Reading a Nanobody Interface on an Lrp/AsnC Regulator

A surface that mixes oily side chains with charged ones poses a chemical problem: a binder must cover the former without stranding the latter away from water. The site considered here, on an Lrp/AsnC family transcriptional regulator from a Paracoccaceae bacterium, is such a surface. All structures and binding effects described are calculated, not measured.

Target sequence: MDRIDLVDRMILMELQKNSNQPLDQIAEAVGKSKTPVWLRMKRLAEKGIIKKFTVDVDFEKIGFEACFFVFIKTSEHEAGWQKQFLKAIRGRPEVLEAHRLAGDFDYILKVRVENAKAYDKFYQELIRQVKIYNVTALISMEEIKSTNELNLTSVADLEKSQEDE

Starting nanobody: QVQLQESGGGLVQAGGSLRLSCAVSGSGFSIIILDWYRQAPGKQRELVASLMVTGIPGYADSVKGRFTITRDNAKNTVYLQMNSLKPEDTAVYYCHALLYNVRTERGQYSYWGQGTQVTVSS

Co-folded model of the target and the binder:
């Protein structure tokens, strides 16, 4: 059973804030003793809910000054094209995110490069690997917010409402 | 490819101490958790101690206060310091790693060491 409860969600939220905090601090924050908290953390990692531990890098400070959001609309409906497209973008380290969309566009890419010239080089190399008909590339002028911290208690809000009744 | 090499097992008198080591080598992964498990004859393998890569340790109730898990990042080695040993601690001790494959999108996998025997005489 891969279900998680409110305590698991509270643990995950503490780890999102600071994964380097001591166990007793996490336990205090979630209102539990240390043993059940570390057992829950181990279970969450073993189930793959905690995916990995990594660092958040300020890309601009090390010379990656440009971020592009690339919207792609394709007229290709063949699975062969899709396989080529996915292979091409998965092999490009410049592409930090790629999503297939429902709506007027079929895909969005988040691309991080040094500057607009580097973006053009990336784009030219991409279109040599796969045909792309409609591309709208938007440069991010300012990163206003970027976070991996999500309020994981949205289901708990429903549960709290039921309890208050 | 990852490899786990355990060492430090042996025979010890009740009340004594022993330090187990597990050297982690290889590439293409990041560590999520490093664990010690044990298995006594006729019993199921059980978790003894766990260390998240962030430094958070955890212990089974049966060893809490007596055992300490630590990691030497420079040597990429995890240790289990076992103090105040009891005959009930007699088991084969296994190093285990939960790893994330940095080359694929699939994520996690496990590796187990070969085990090292700890025998506590009364």
């Amino acid at each position: 059973m891969d279900r998680i409860d409110l305590v698991d969600r509270m643990i995950l939220m503490e780890l999102q804030k600071n994964s380097n905090q001591p166990l007793d601090q996490i336990a205090e924050a979630v209102g539990k003793s240390k043993t059940p908290v570390w057992l829950r953390m181990k279970r969450l990692a073993e189930k793959g809910i905690i995916k990995k531990f990594t660092v958040d890098v300020d890309f601009e400070k090390i010379g990656f000054e440009a971020c592009f959001f690339v919207f792609i609309k394709t007229s290709e409906h063949e699975a062969g094209w899709q396989k080529q497209f996915l292979k091409a973008i998965r092999g490009r380290p410049e592409v930090l995110e790629a999503h297939r969309l429902a709506g007027d566009f079929d895909y969005i890419l988040k691309v991080r490069v040094e500057n607009a010239k580097a973006y053009d080089k990336f784009y030219q190399e991409l279109i040599r690997q796969v045909k792309i008909y409609n591309v709208t590339a938007l440069i991010s002028m300012e990163e206003i917010k970027s976070t991996n911290e999500l309020n994981l208690t949205s289901v708990a809000d429903l549960e709290k409402s039921q309890e208050d009744e | 490819q990852v490899q786990l090499q355990e060492s430090g097992g042996g025979l010890v008198q009740a009340g004594g101490s022993l330090r187990l080591s597990c050297a982690v080598s290889g590439s293409g992964f990041s560590i999520i958790i490093l664990d010690w498990y044990r298995q006594a004859p006729g019993k199921q393998r059980e978790l003894v101690a766990s260390l998240m890569v962030t430094g958070i340790p955890g212990y089974a109730d049966s060893v809490k206060g007596r055992f300490t898990i630590t990691r030497d990042n420079a040597k990429n080695t995890v240790y289990l310091q076992m103090n105040s040993l009891k005959p009930e601690d007699t088991a084969v001790y296994y190093c285990h790693a939960l790893l994330y494959n940095v080359r694929t999108e699939r994520g996690q996998y496990s590796y187990w060491g070969q085990g090292t025997q700890v025998t506590v005489s009364s």

Numbering is sequential along each chain rather than by an antibody scheme, and substitutions always refer to the nanobody. The target presents Trp38, Met41, Lys42, Ala45 and Glu46 on a helix, followed by a loop carrying Ile50 through Phe53. Each mutant is compared with the parent, the best design so far.

What does I33V+P57V+L98I do? It leaves predicted binding about the same, so the parent stays. Val33 in CDR1 keeps the target's Lys42, and Ile98 in CDR3 keeps its Glu46, but both lose its Ala45. In CDR2, Val57 only grazes the target's Leu23, as proline does. Packing on Ala45 from these positions seems dispensable here.

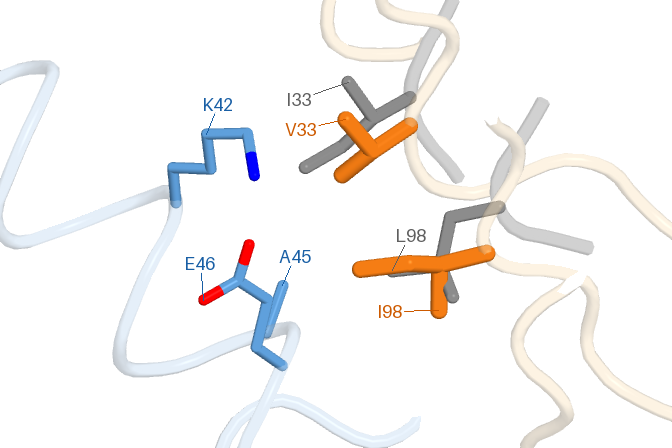
L98I and I33V are shown near the target's Lys42, Ala45 and Glu46, with old side chains gray, new ones orange and target residues blue. Throughout, dashed lines are the polar contacts of just the one model drawn; some don't hold up in repeat predictions, and the text doesn't count them.

How does I56V in CDR2 fare? It is level with the parent by the score and is not kept. Ile56 touches the target's Leu23 and Met41, while valine, one carbon smaller, reaches only Leu23. The nanobody's Gln108 gains a hydrogen bond to the target's Gly48 backbone, which may offset that loss.

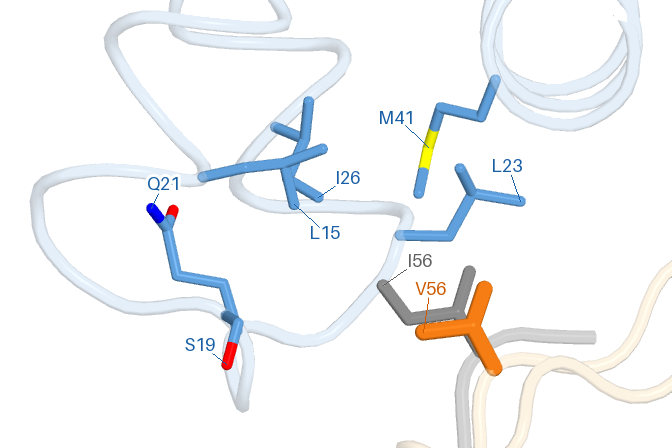
I56V is shown with the target's Leu23 and Met41.

What follows from G58F in CDR2? No clear change in affinity is expected, and the parent stands. Glycine scarcely meets the target's Trp38, whereas phenylalanine rests against both Trp38 and Thr35. The nanobody's Met52 and Ile56 also gain Trp38, but its Leu47 loses that contact, suggesting a trade rather than a net gain.

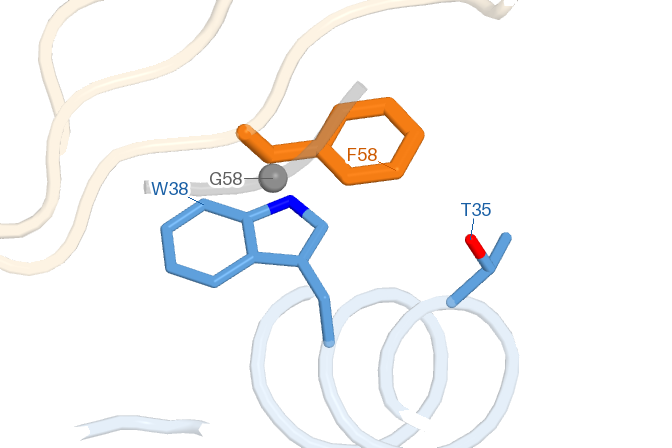
G58F is shown beside the target's Thr35 and Trp38.

What is the effect of T54Q in CDR2? It is predicted to impair binding and is dropped. Thr54 packs against the target's Ser19 and Phe53 and hydrogen-bonds to the Ser19 backbone. The mutant cannot be placed reliably, so its contacts are unknown, but the longer glutamine may not fit where compact threonine does.

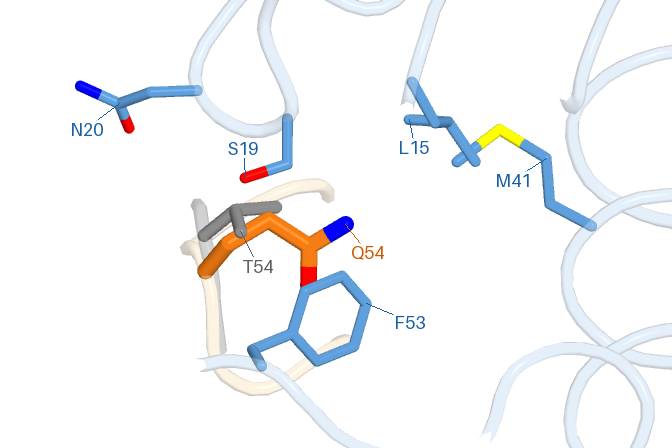
T54Q is shown near the target's Ser19 and Phe53.

How does M52F+P57L, both in CDR2, compare? The pair is expected to enhance affinity and becomes the parent. Phe52 meets the target's Met41 and Phe53 just as methionine does, while Leu57 only brushes its Leu23 and Trp38. A rigid ring may fill this hydrophobic patch better, although neither substitution is tested alone.

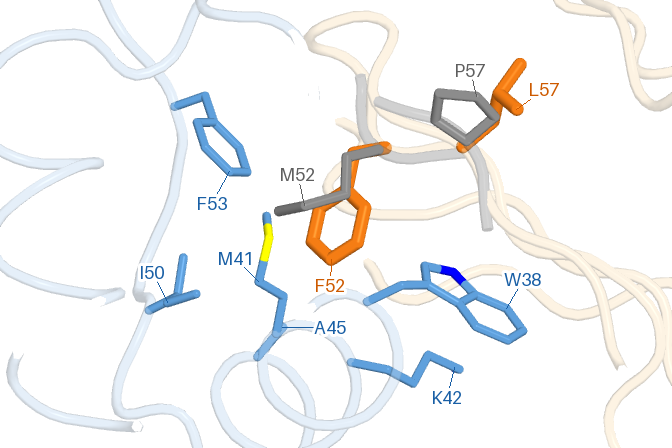
M52F+P57L is shown with target residues including Trp38, Met41 and Phe53.

What does S50T in CDR2 bring? This mutant is superior by the score and is carried forward. Serine lies against the target's Trp38, and threonine also reaches its Lys42. The added methyl probably fills space beside the lysine's hydrocarbon stem, and the gain comes even though the nanobody's Phe52 loses the target's Phe53.

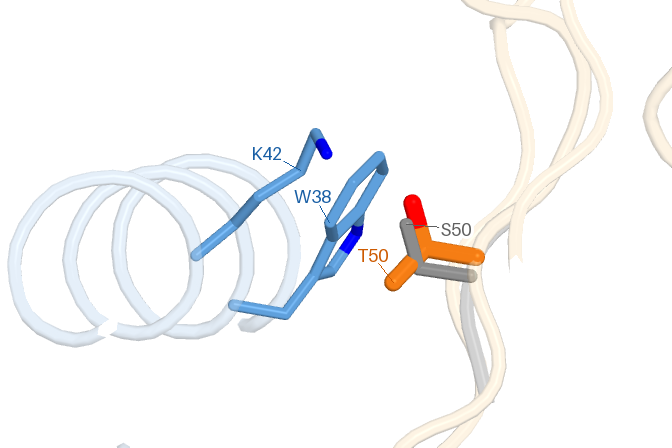
S50T is shown with the target's Trp38 and Lys42.

What happens with T50Y+T54Y+L98N? It is expected to reduce affinity sharply and is discarded. In the parent, Thr50 contacts the target's Trp38 and Lys42, Thr54 its Phe53, and Leu98 its Ala45 and Glu46. No trustworthy complex emerges for the mutant. Crowding by the tyrosines is plausible, but blame cannot be apportioned.

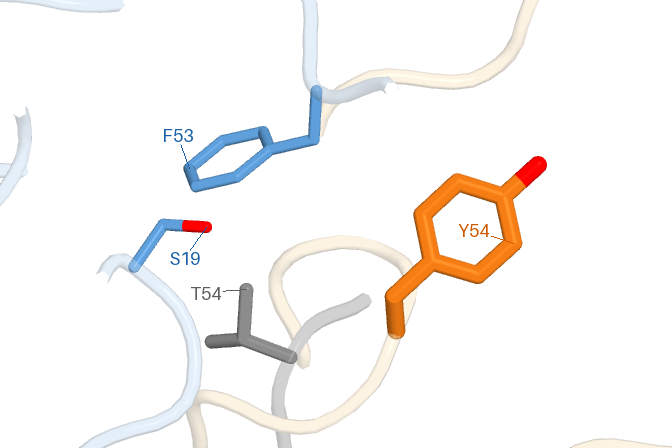
T54Y is shown near the target's Ser19 and Phe53.

Where does T50S+Q108H stand? It is inferior by the score, and the parent remains. Ser50 gives up the target's Lys42. In CDR3, Gln108 hydrogen-bonds to the target's backbone at Ala45, Gly48, Ile50 and Lys51; histidine keeps the bonds to Ile50 and Lys51 and adds some packing. Undoing the favorable threonine could explain the decline without any harm from histidine.

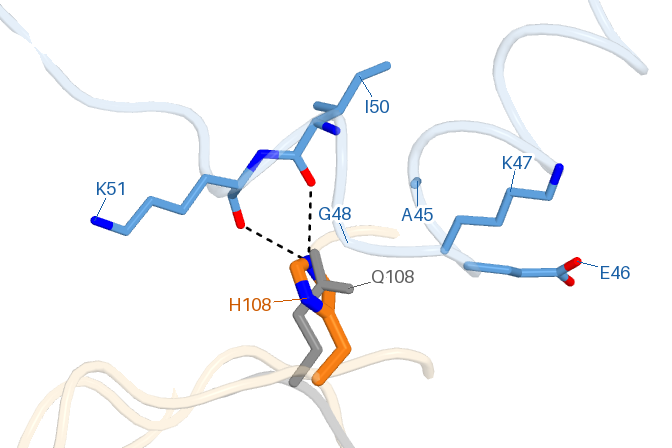
Q108H is shown with the target's Ala45, Gly48, Ile50 and Lys51.

What comes of T104A in CDR3? Predicted binding hardly moves, and the substitution is not retained. Neither side chain makes lasting contact with the target. The nanobody's Arg106 comes near the target's Lys52, another positive charge, at no evident cost.

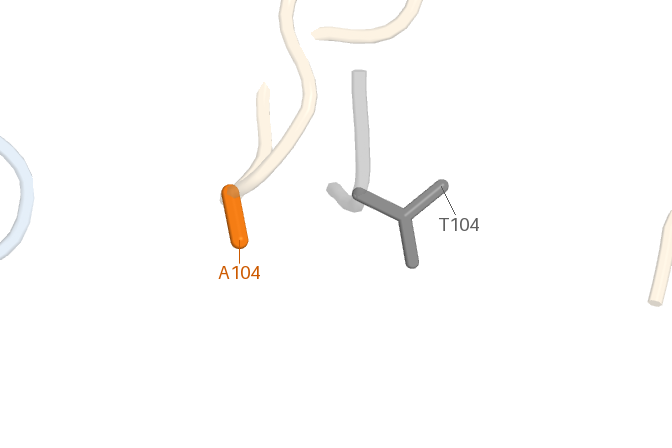
T104A is shown with no target residue close enough to draw.

How does L57T+V102P+R103Y perform? It is predicted to improve binding and takes over as parent. Thr57 remains at the margin, and position 102 in CDR3 stays clear of the target. Unlike arginine, Tyr103 settles against the target's Pro93, a common pairing of aromatic ring and proline. The nanobody's Glu105 gains packing and a salt bridge with the target's Arg90, and its Phe52 regains the target's Phe53. Pro102 may steady the loop, but the credit belongs to the set.

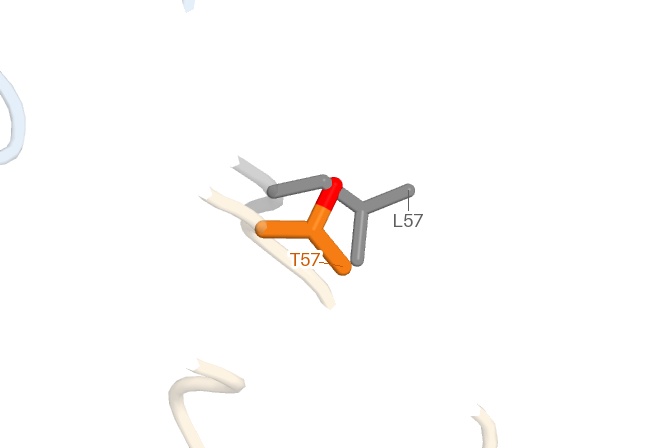
L57T is shown with no target residue near enough to appear.

What is the result of T50S+Y103R+Y109Q? The mutant is far inferior by the score and is set aside. Ser50 loses the target's Lys42, Arg103 loses its Pro93, and the nanobody's Glu105 stops packing against its Arg90. Position 109 in CDR3 makes no stable contact either way. Weakening separate patches together probably matters, though Gln109 could also affect the loop's shape.

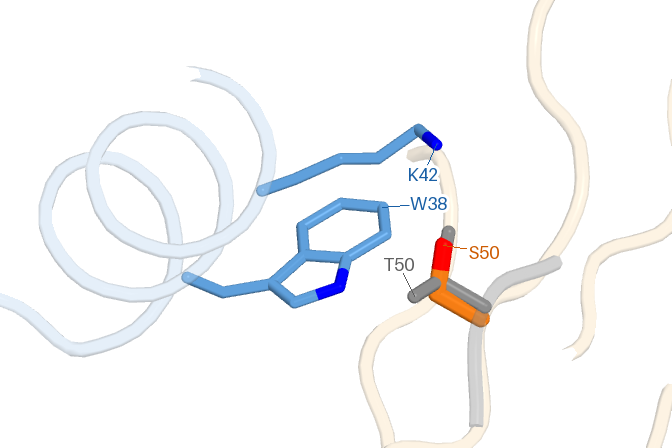
T50S is shown beside the target's Trp38 and Lys42.

What does T50D+L98F+Y103W yield? A large reduction in affinity is expected, so the parent is unchanged. Yet Asp50 forms a hydrogen bond with the target's Trp38 and a salt bridge with its Lys42. Phe98 adds the target's Glu46 to Ala45, and Trp103 spreads from its Pro93 onto Arg90 and Gly91. These contacts do not explain the result. One possibility is the cost of stripping water from Asp50, particularly when the nanobody's Asp35 already pairs with that lysine.

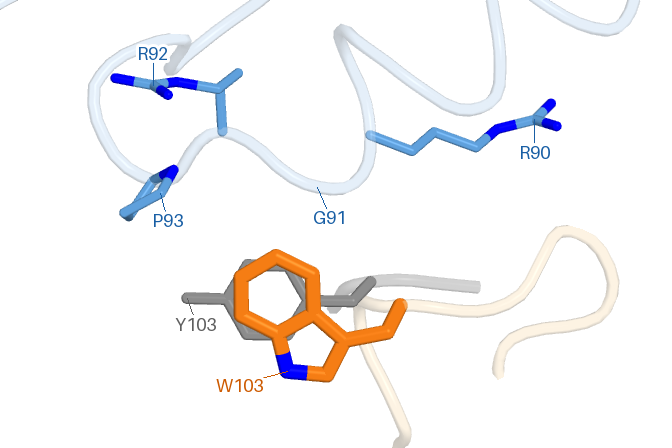
Y103W is shown with the target's Arg90, Gly91 and Pro93.

How about F52L+Y100R+T104Q? It is predicted to impair binding severely and is not adopted. Phe52 in this parent spans the target's Met41, Lys42 and Phe53, but leucine retains only Met41. In CDR3, Arg100 still lies against the target's Lys52, now bringing like charges together, and Gln104 makes no lasting contact. The nanobody's Tyr103 also leaves the target's Pro93. Lost packing and repulsion may both contribute.

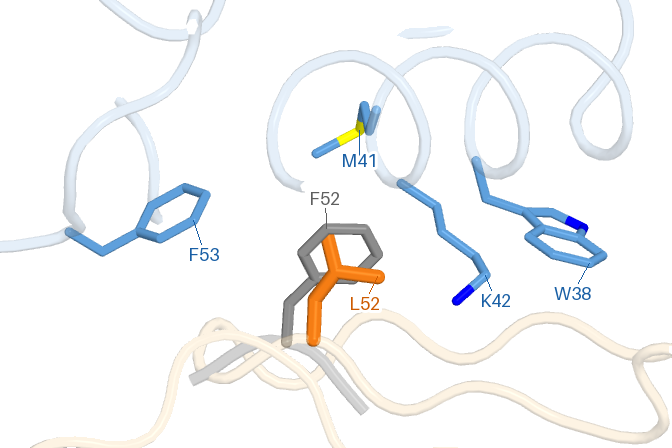
F52L is shown with the target's Trp38, Met41, Lys42 and Phe53.

What does L98Y+Y103D change? By the score it is inferior, and the parent holds. Tyr98 keeps the target's Ala45 and adds packing and a backbone hydrogen bond at its Glu46, but Asp103 loses its Pro93. The nanobody's Thr50, Phe52 and Lys64 also shed contacts, and these scattered losses apparently outweigh the local gain.

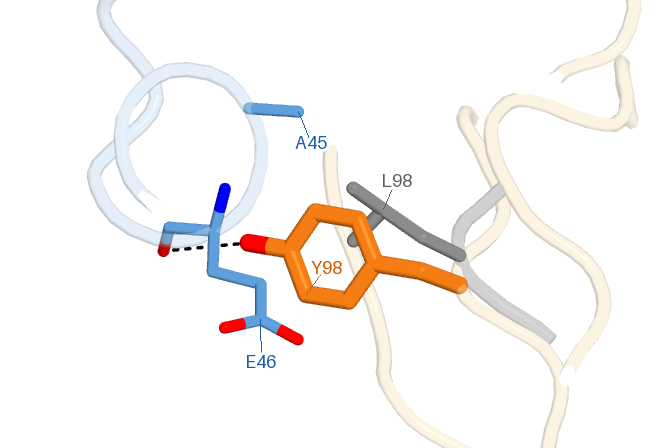
L98Y is shown beside the target's Ala45 and Glu46.

What is the outcome of I32Y+I33S+Q108Y? It is expected to reduce affinity greatly and is rejected. In the parent's CDR1, Ile32 covers the target's Lys52 and Phe53 and Ile33 its Lys42, while Gln108 bonds to its Ile50 and Lys51 backbone. The mutant's placement is too uncertain to interpret. Added bulk, lost hydrophobic surface or lost hydrogen bonds could each be responsible.

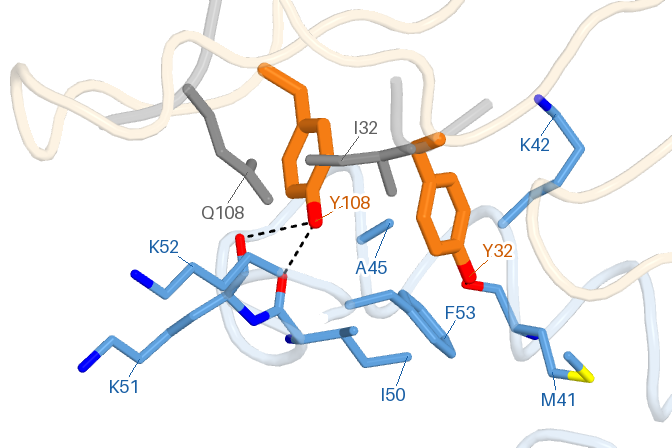
Q108Y and I32Y are shown with target residues including Ile50, Lys51, Lys52 and Phe53.

How does G58Y compare? It is far inferior by the score and is not kept. Tyrosine packs against the target's Trp38, which glycine only skims. However, the nanobody's Tyr37 and Thr50 lose the target's Lys42, and its Lys64 loses a hydrogen bond to the target's Thr35. The ring may nudge the interface out of position. Since phenylalanine is tolerated in an earlier parent, the hydroxyl or the changed surroundings may matter more than bulk alone.

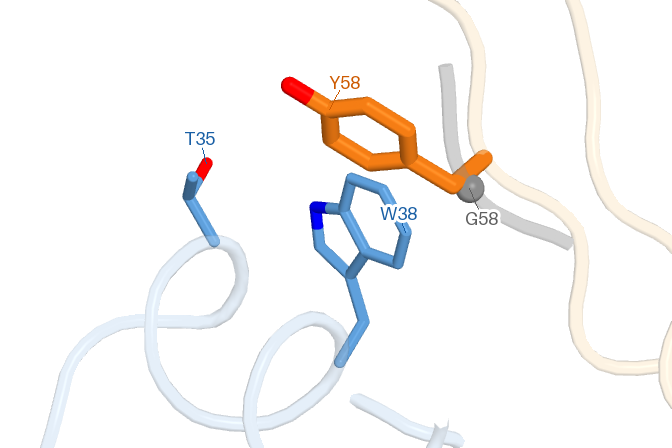
G58Y is shown near the target's Thr35 and Trp38.

The best design overall carries S50T+M52F+P57T+V102P+R103Y. It is far superior to the start by the score, and its interface is predicted with confidence.

Final nanobody: QVQLQESGGGLVQAGGSLRLSCAVSGSGFSIIILDWYRQAPGKQRELVATLFVTGITGYADSVKGRFTITRDNAKNTVYLQMNSLKPEDTAVYYCHALLYNPYTERGQYSYWGQGTQVTVSS

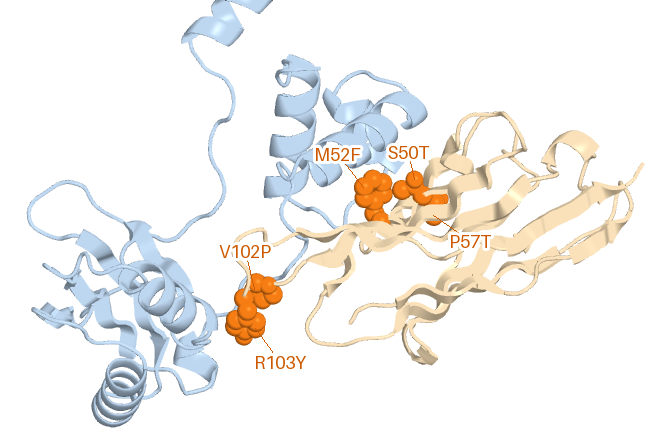
The final complex is shown with the target pale blue, the nanobody pale orange and side chains that differ from the start as orange spheres.

Against this target, the predictions favor close, uncharged packing from CDR2: threonine at 50 against the target's Trp38 and Lys42, phenylalanine at 52 across its Met41 and Phe53, and compact threonine at 54. The nanobody's Asp35 and Tyr37 supply polar partners for the target's Lys42, while its Ile32 and Ile33 add hydrophobic cover. In CDR3, the favored arrangement has Gln108 bonding to the target's backbone, Tyr100 against its Lys52, Tyr103 on its Pro93 and Glu105 paired with its Arg90, although none of these is tested alone.

The predictions argue against glutamine at nanobody position 54 and tyrosine at 58. Less directly, they discourage charge or bulk at 50, leucine at 52, a positive charge at 100 and a charged residue at 103. Extra contacts alone are a poor guide here, since several mutants gain them with no predicted benefit.